A methionine on a helix of the Flammeovirga Rho-binding antiterminator is the landmark of this site, and the first heavy-chain loop of an antibody Fv gathers around it.

Target: MSENKNYKPIACATYDQYEIWAMHGTLLHFQLKNREIEAKIKTLIVEEKVEYAVLDNTEKVRLDEIVEVKEVKI

Starting Fv: VH: QVQLQETGGGLVQPGGSMKISCVTSGFTFDVLWLSWVRQSPGKGLEWVAEIRNKYKSYTTYYAPSVKGRFTVSRDDSQNMVYLQMNNLRAEDTGIYYCAQLKLKSKEMAYWGQGTTVTVSS VL: DIVLTQTPLTLPVSPGQRATISCRASQSVYYFLINLLNWYQQKPGQPPKLLVHAANVLASGVPARFSGSGSGTDFTLTIHPVEPEDFATYYCQQSGSYPFTFGGGTKLEIK

Here is the predicted structure of the unmutated complex.
């Protein structure tokens, strides 16, 4: 699935929550289909109509690949 | 608590220049997109300018009424956004608000209290 | 430029009643599967306050008596029931096309 033509934009309220986490520098646990990531969101971007989280571990993750997100408790 | 505060307004003559500032607190500034909106009794609310974050190369946008005369800029180390206004006209008179521009749908979610710019001879 | 026309200009209502404010855009504001039409409340001496974005999504902390609806070019803000603190001016604003533009406002007044 390298083509973006079947990407469905994330609900605005969900996008807002990601943006809030980015604005606060919240450490998050991301569950993807086949892997997990612990990172902060540096920003959110749209490229070629696909929405991404840019993480502080240098990864760029499609928002539609995220299964679950939780705040990491300190 | 997210806060935005504008400063630097005042009286200026037509053709003059002025720089206004916006300081933010309460969040990670370098994530933000920011905009300037002005309000006057005769023209109501008018979007003026926008500046994006470093991940969008600090891209700027301007209303046609100010393009070429106004320059928006930011200093991420100081949590500051600026609006340099040159060749001011009477119709630039108003209250200037700094607002946080949301990344997806670009609504203005948090606003400062505004600073008044008066362009008068 | 997309022109937003609000009706009515002034809306007298009593507390407890329903207020309905209309915003019509000169062009569609539907982009990328989103109706990019926002609503703000403004009281004298204060900045605008976001109420609704994406036509029908309430901003954080906004009471459920506010709701937005519509699509494309025709949008509505509804307040039911109207409370005493809701008497203010309401603006629609589009963020679909540069330059972003505002409606002329609707003043909600006590009847």

All structures and binding outcomes here are predicted, not measured. H: and L: mark the binder's heavy and light chains, and unprefixed residues belong to the target. Numbering runs sequentially along each chain rather than following an antibody scheme.

Initially, CDR-H1 surrounds M23, CDR-H2 meets K42 and T43, and CDR-H3 faces the acidic D16, E19 and E51. The light chain reaches P9, D16 and K49. Each variant is built on the baseline, the best design so far, and only improvements are carried forward.

## Variant 1: H:K104E and L:H53F

In this model, H:K104E with L:H53F appears to leave the binder far worse at binding. H:K104 had paired with E51, hydrogen-bonded to the I10 backbone and rested against C12 and Y15, while L:H53 hydrogen-bonded to D16. No reliable pose emerges. Repulsion from E51 is plausible, but either mutation could be responsible.

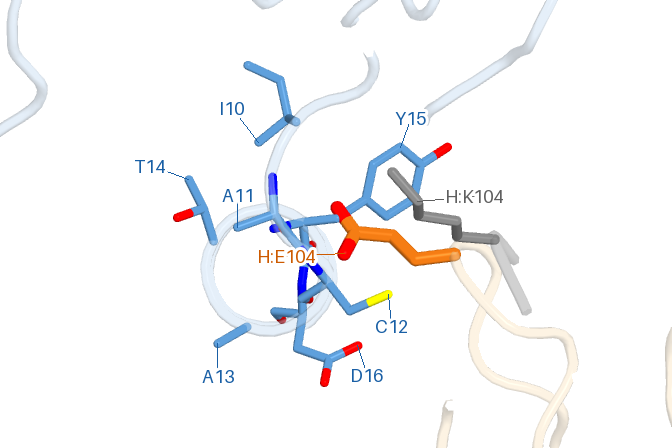
H:K104E overlaid on the earlier pose near I10, C12 and Y15, with the old side chain gray, the new one orange and target residues blue. Here and below, any dashes link polar atoms that lie close in one sampled model; the discussion ignores those that don't recur across predictions.

## Variant 2: L:I34G

The L:I34G mutation largely spares predicted affinity. Isoleucine only grazed C12, and glycine makes no lasting contact. L:F32 replaces L:L33 against P9, and H:K104 loses its bond to I10, at no evident net cost.

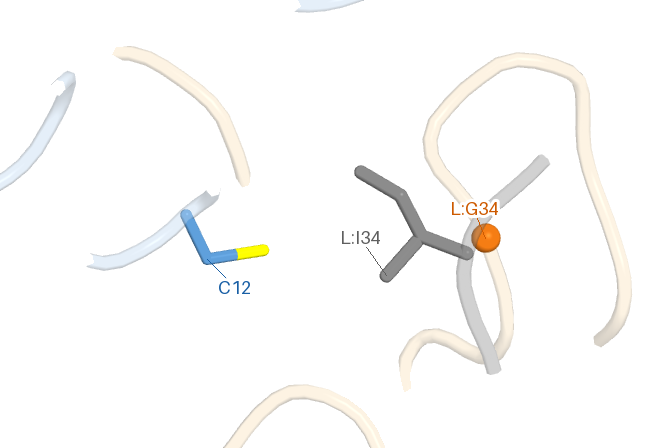
L:I34G beside C12.

## Variant 3: H:L32I

Modelled binding after H:L32I remains comparable. Both isomers lie against M23, suggesting that this hydrophobic contact tolerates different branching.

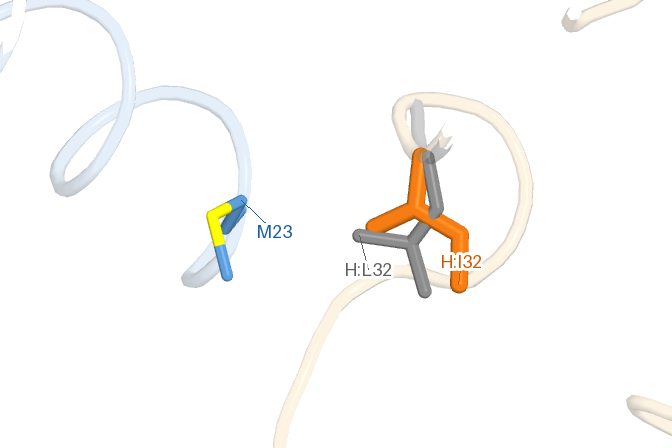
H:L32I beside M23.

## Variant 4: H:L103E

Compared with the baseline, H:L103E produces far looser predicted binding. Leucine sat against E19 and L44, its backbone hydrogen-bonded to E19. The variant cannot be placed confidently, probably because an acid now faces an acid where a nonpolar group fitted.

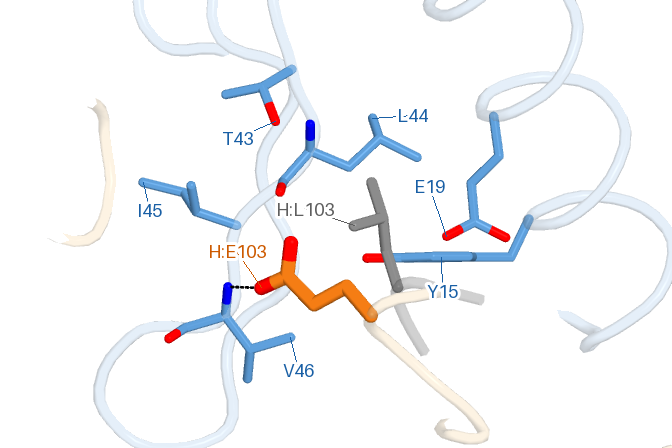
H:L103E among Y15, E19 and L44.

## Variant 5: H:Y55W

Carrying H:Y55W, the modelled complex appears more stable and becomes the baseline. Tryptophan contacts K42 and T43, just as tyrosine did. Its larger ring may cover this strand better, although no new partner explains the gain.

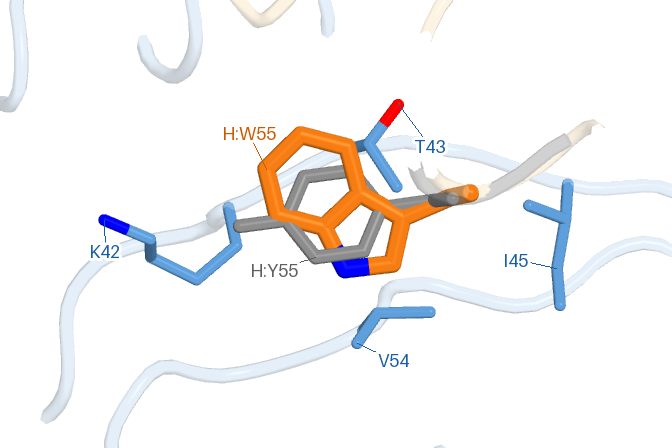
H:Y55W near K42, T43, I45 and V54.

## Variant 6: H:K104Y and L:V57I

After H:K104Y and L:V57I, the Fv is expected to bind far more loosely. No dependable pose remains. Tyrosine cannot reproduce lysine's salt bridge to E51, whereas L:V57 only brushed C12. Charge loss is the likelier cause, though the two mutations are not separated.

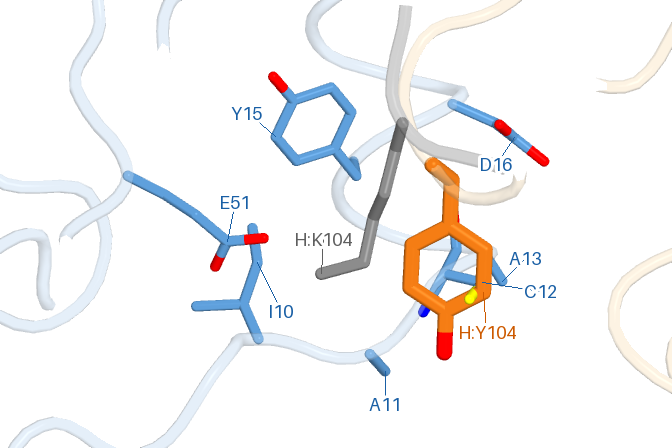
H:K104Y overlaid on the earlier pose near I10, Y15 and E51.

## Variant 7: H:L32P and H:W55G

In this model, H:L32P with H:W55G leaves a much poorer binder. Its placement is uncertain. Glycine removes the ring covering K42 and T43, and proline may distort the loop where leucine met M23. Either could account for the loss.

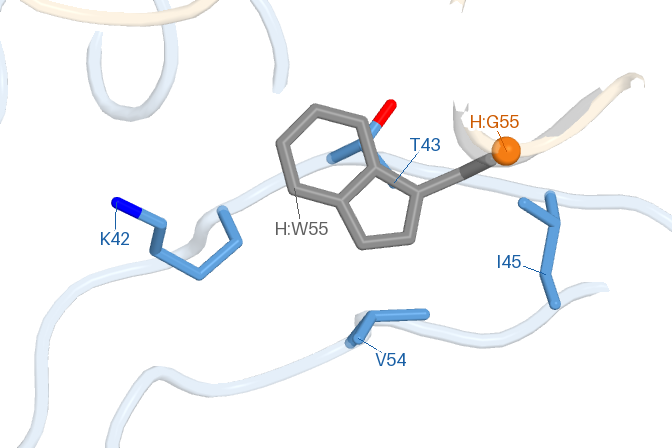
H:W55G overlaid on the earlier pose near K42 and T43.

## Variant 8: L:L33F

The L:L33F mutation leaves predicted affinity about level. Phenylalanine rests on P9 as leucine did, and its extra bulk finds no further partner.

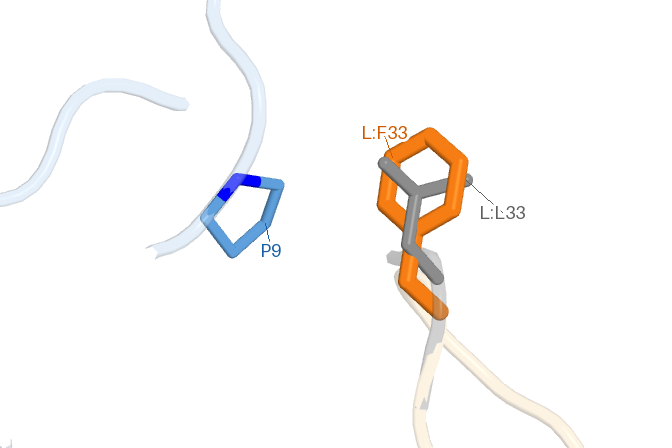
L:L33F beside P9.

## Variant 9: H:L103Y

Computed binding after H:L103Y remains comparable. Tyrosine keeps leucine's contacts and adds Y15 and T43. Meanwhile H:T28 bonds to the G25 backbone, H:D30 forms a salt bridge with K42, and H:V31 trades A22 for K42. Both H:T28 and H:L32 lose their packing against M23, so gains and losses may cancel.

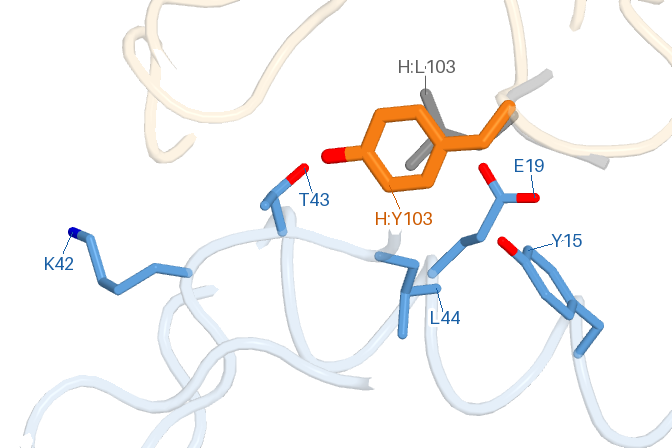
H:L103Y among Y15, E19, T43 and L44.

## Variant 10: H:T28I and L:L33G

Together, H:T28I and L:L33G produce tighter predicted binding, and both join the baseline. H:I28 gives up threonine's side-chain hydrogen bond to M23, but keeps the backbone bond and packing there and also reaches H24. L:G33 lets go of P9. Broader nonpolar contact at H:I28 is a plausible explanation, but neither mutation is tested alone.

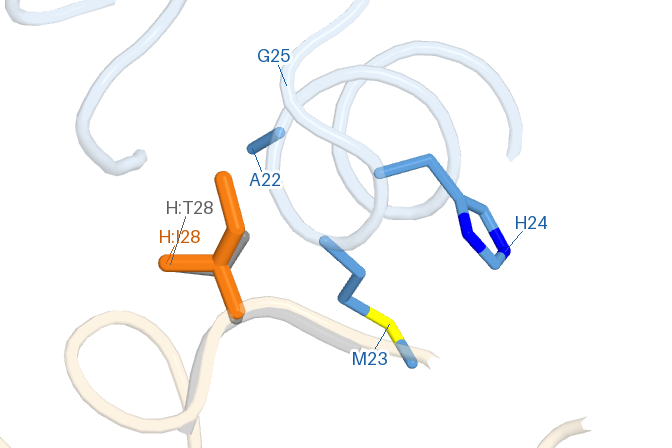
H:T28I near A22, M23, H24 and G25.

## Variant 11: H:K104R

With H:K104R, the predicted complex appears more stable and becomes the baseline. Arginine retains the E51 salt bridge, the I10 backbone bond and the Y15 contact. C12 now meets L:V57 in place of this residue and L:I34, while H:Q100 releases E19 and M23. The longer, flat-ended cation may bridge its partners better, although the contacts alone do not explain the gain.

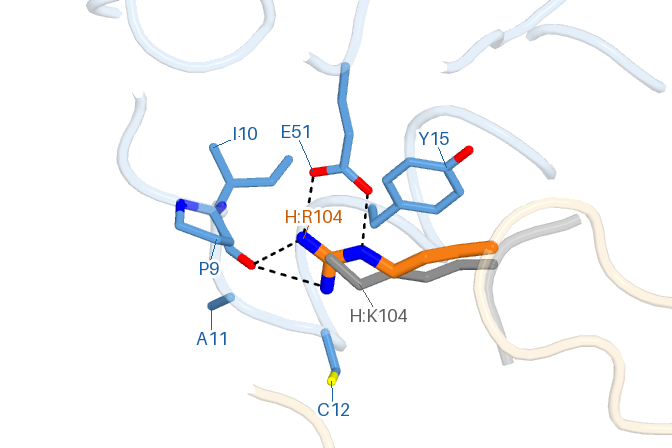
H:K104R among I10, C12, Y15 and E51.

## Variant 12: H:K102M

After H:K102M, the Fv is predicted to bind more loosely. Methionine still lies against E19 but cannot form lysine's salt bridge. Because the two are similar in size, the loss points to charge.

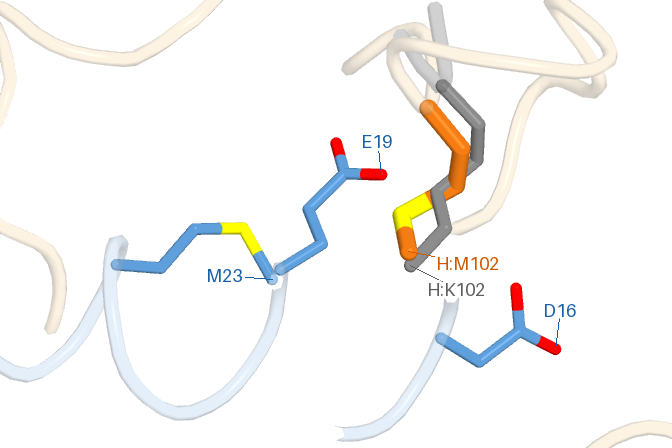
H:K102M near D16, E19 and M23.

## Variant 13: H:L103E

In this model, H:L103E leaves the current baseline far worse at binding. Glutamate keeps the backbone bond and contact with E19, but loses L44 and brings its charge close to that of E19. L:V57 also leaves C12. New contacts from H:G26 to H24, H:V31 to M23 and H:R104 to I10 evidently do not compensate, supporting the repulsion inferred in variant 4.

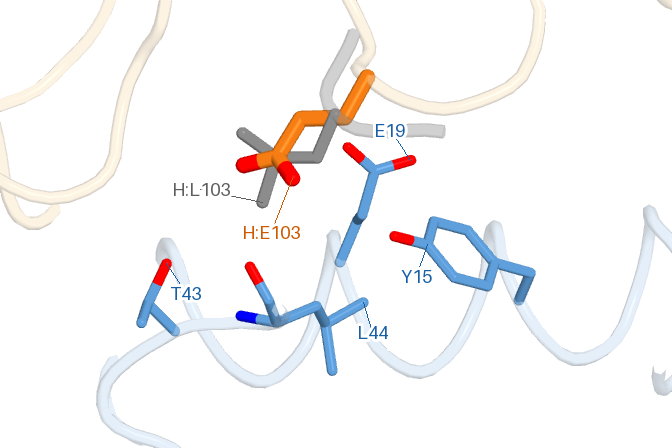
H:L103E among Y15, E19, T43 and L44.

## Variant 14: H:R104K and L:F32K

The H:R104K and L:F32K mutations compromise predicted affinity. H:K104 keeps E51 and Y15 and picks up C12, but lacks the I10 bond. L:K32 loses phenylalanine's faint contact with K49, L:H53 releases D16, and L:V57 leaves C12. This agrees with the earlier preference for arginine, though L:F32K may contribute.

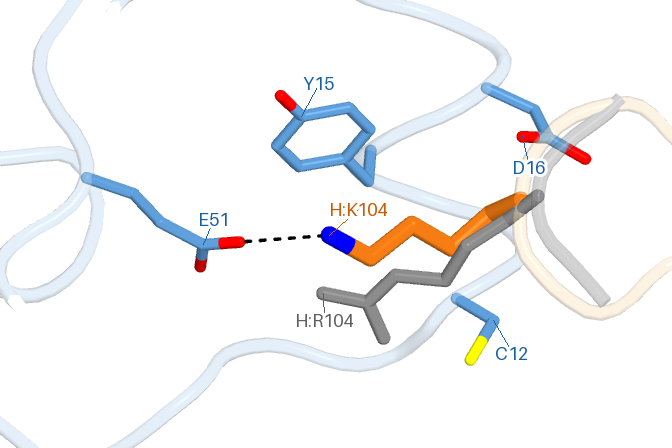
H:R104K near C12, Y15 and E51, with the old binder overlaid on the new pose.

## Variant 15: H:W55F and H:K102D

Modelled binding after H:W55F and H:K102D deteriorates sharply. No trustworthy pose results. The ring that met K42 and T43 shrinks, and an acid replaces the cation paired with E19. This variant alone cannot apportion the loss.

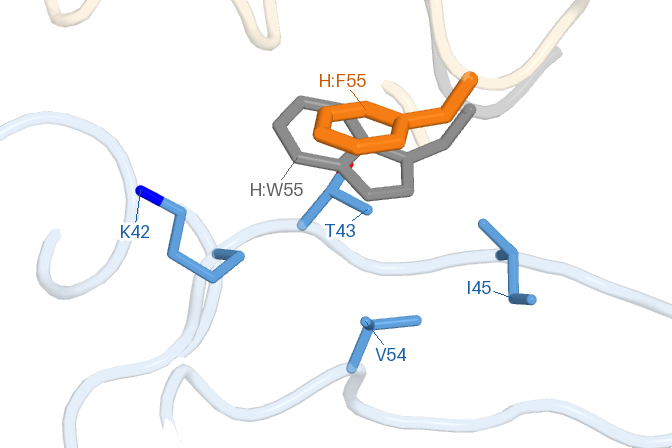
H:W55F overlaid on the earlier pose near K42, T43 and V54.

## Variant 16: L:V57Y

Compared with the baseline, L:V57Y produces roughly equivalent predicted binding. Both residues contact only C12, suggesting room for a ring but little reward for one.

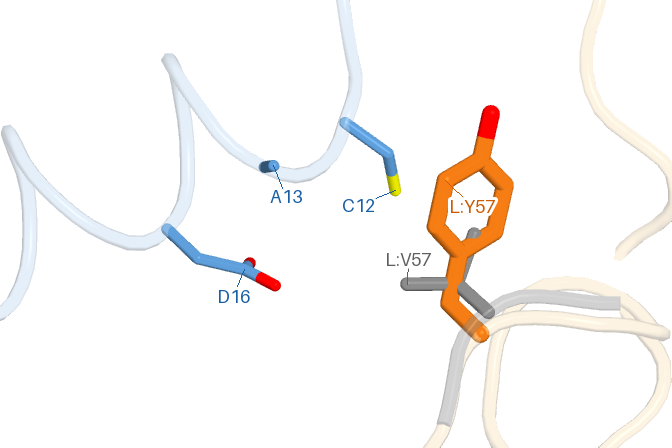
L:V57Y near C12, A13 and D16.

## Variant 17: H:W55F

Carrying H:W55F alone, the modelled complex appears about as stable as the baseline. Phenylalanine keeps K42 and T43 and adds V54, while H:V31 gains M23. This implicates H:K102D in variant 15. It also suggests that tryptophan's advantage over tyrosine reflects hydrophobicity more than size.

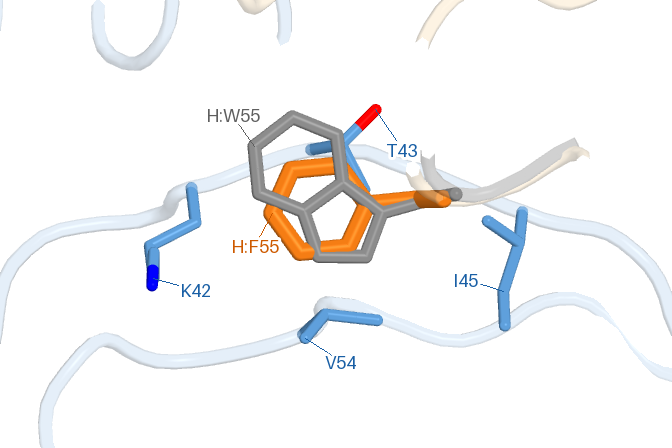
H:W55F near K42, T43, I45 and V54.

## Variant 18: L:Y30L and L:V57Y

After L:Y30L and L:V57Y, the Fv is expected to bind much as before. Neither L:Y30 nor its replacement holds a stable target contact, and L:Y57 again simply takes over valine's contact with C12.

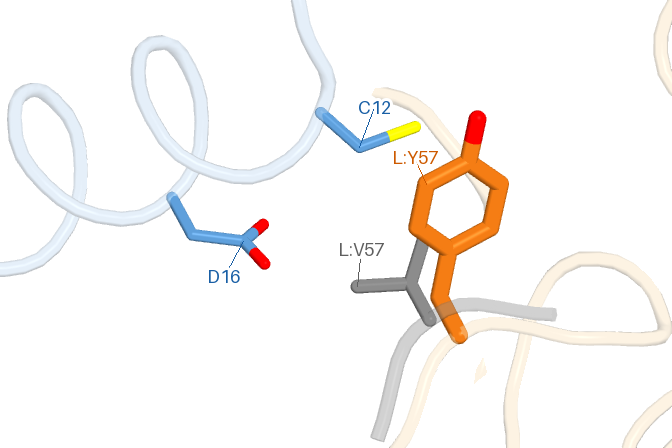
L:V57Y near C12 and D16.

## The resulting design

The best design is variant 11, which carries H:T28I, H:Y55W, H:K104R and L:L33G. It is predicted to bind far better than the starting Fv, and its interface is modelled with confidence.

Final Fv: VH: QVQLQETGGGLVQPGGSMKISCVTSGFIFDVLWLSWVRQSPGKGLEWVAEIRNKWKSYTTYYAPSVKGRFTVSRDDSQNMVYLQMNNLRAEDTGIYYCAQLKLRSKEMAYWGQGTTVTVSS VL: DIVLTQTPLTLPVSPGQRATISCRASQSVYYFGINLLNWYQQKPGQPPKLLVHAANVLASGVPARFSGSGSGTDFTLTIHPVEPEDFATYYCQQSGSYPFTFGGGTKLEIK

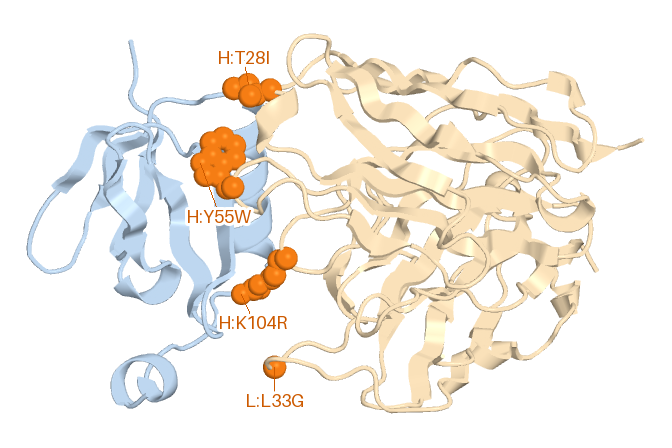
The final complex, with the target pale blue, the binder pale orange and the mutated side chains as orange spheres.

## What the target asks of a binder

The predictions favor a CDR-H3 with two cations flanking an uncharged, bulky residue. H:K102 pairs with E19, and H:R104 outperforms lysine in reaching E51 and the I10 backbone. Between them, H:L103 or a tyrosine covers L44 while bonding to E19 through its backbone.

Around this core, they favor a hydrophobic aromatic, H:W55 or phenylalanine, over K42 and T43. Nonpolar H:F27, H:I28 and H:L32 surround M23, though the benefit of H:I28 is seen only alongside L:G33. The light-chain positions near P9 and C12 tolerate varied side chains, while the value of the L:H53 bond to D16 remains unresolved.

Above all, the predictions argue against acids from H:K102 through H:R104, and against neutralizing either cation. Combining proline at H:L32 with removal of the H:W55 ring is also best avoided.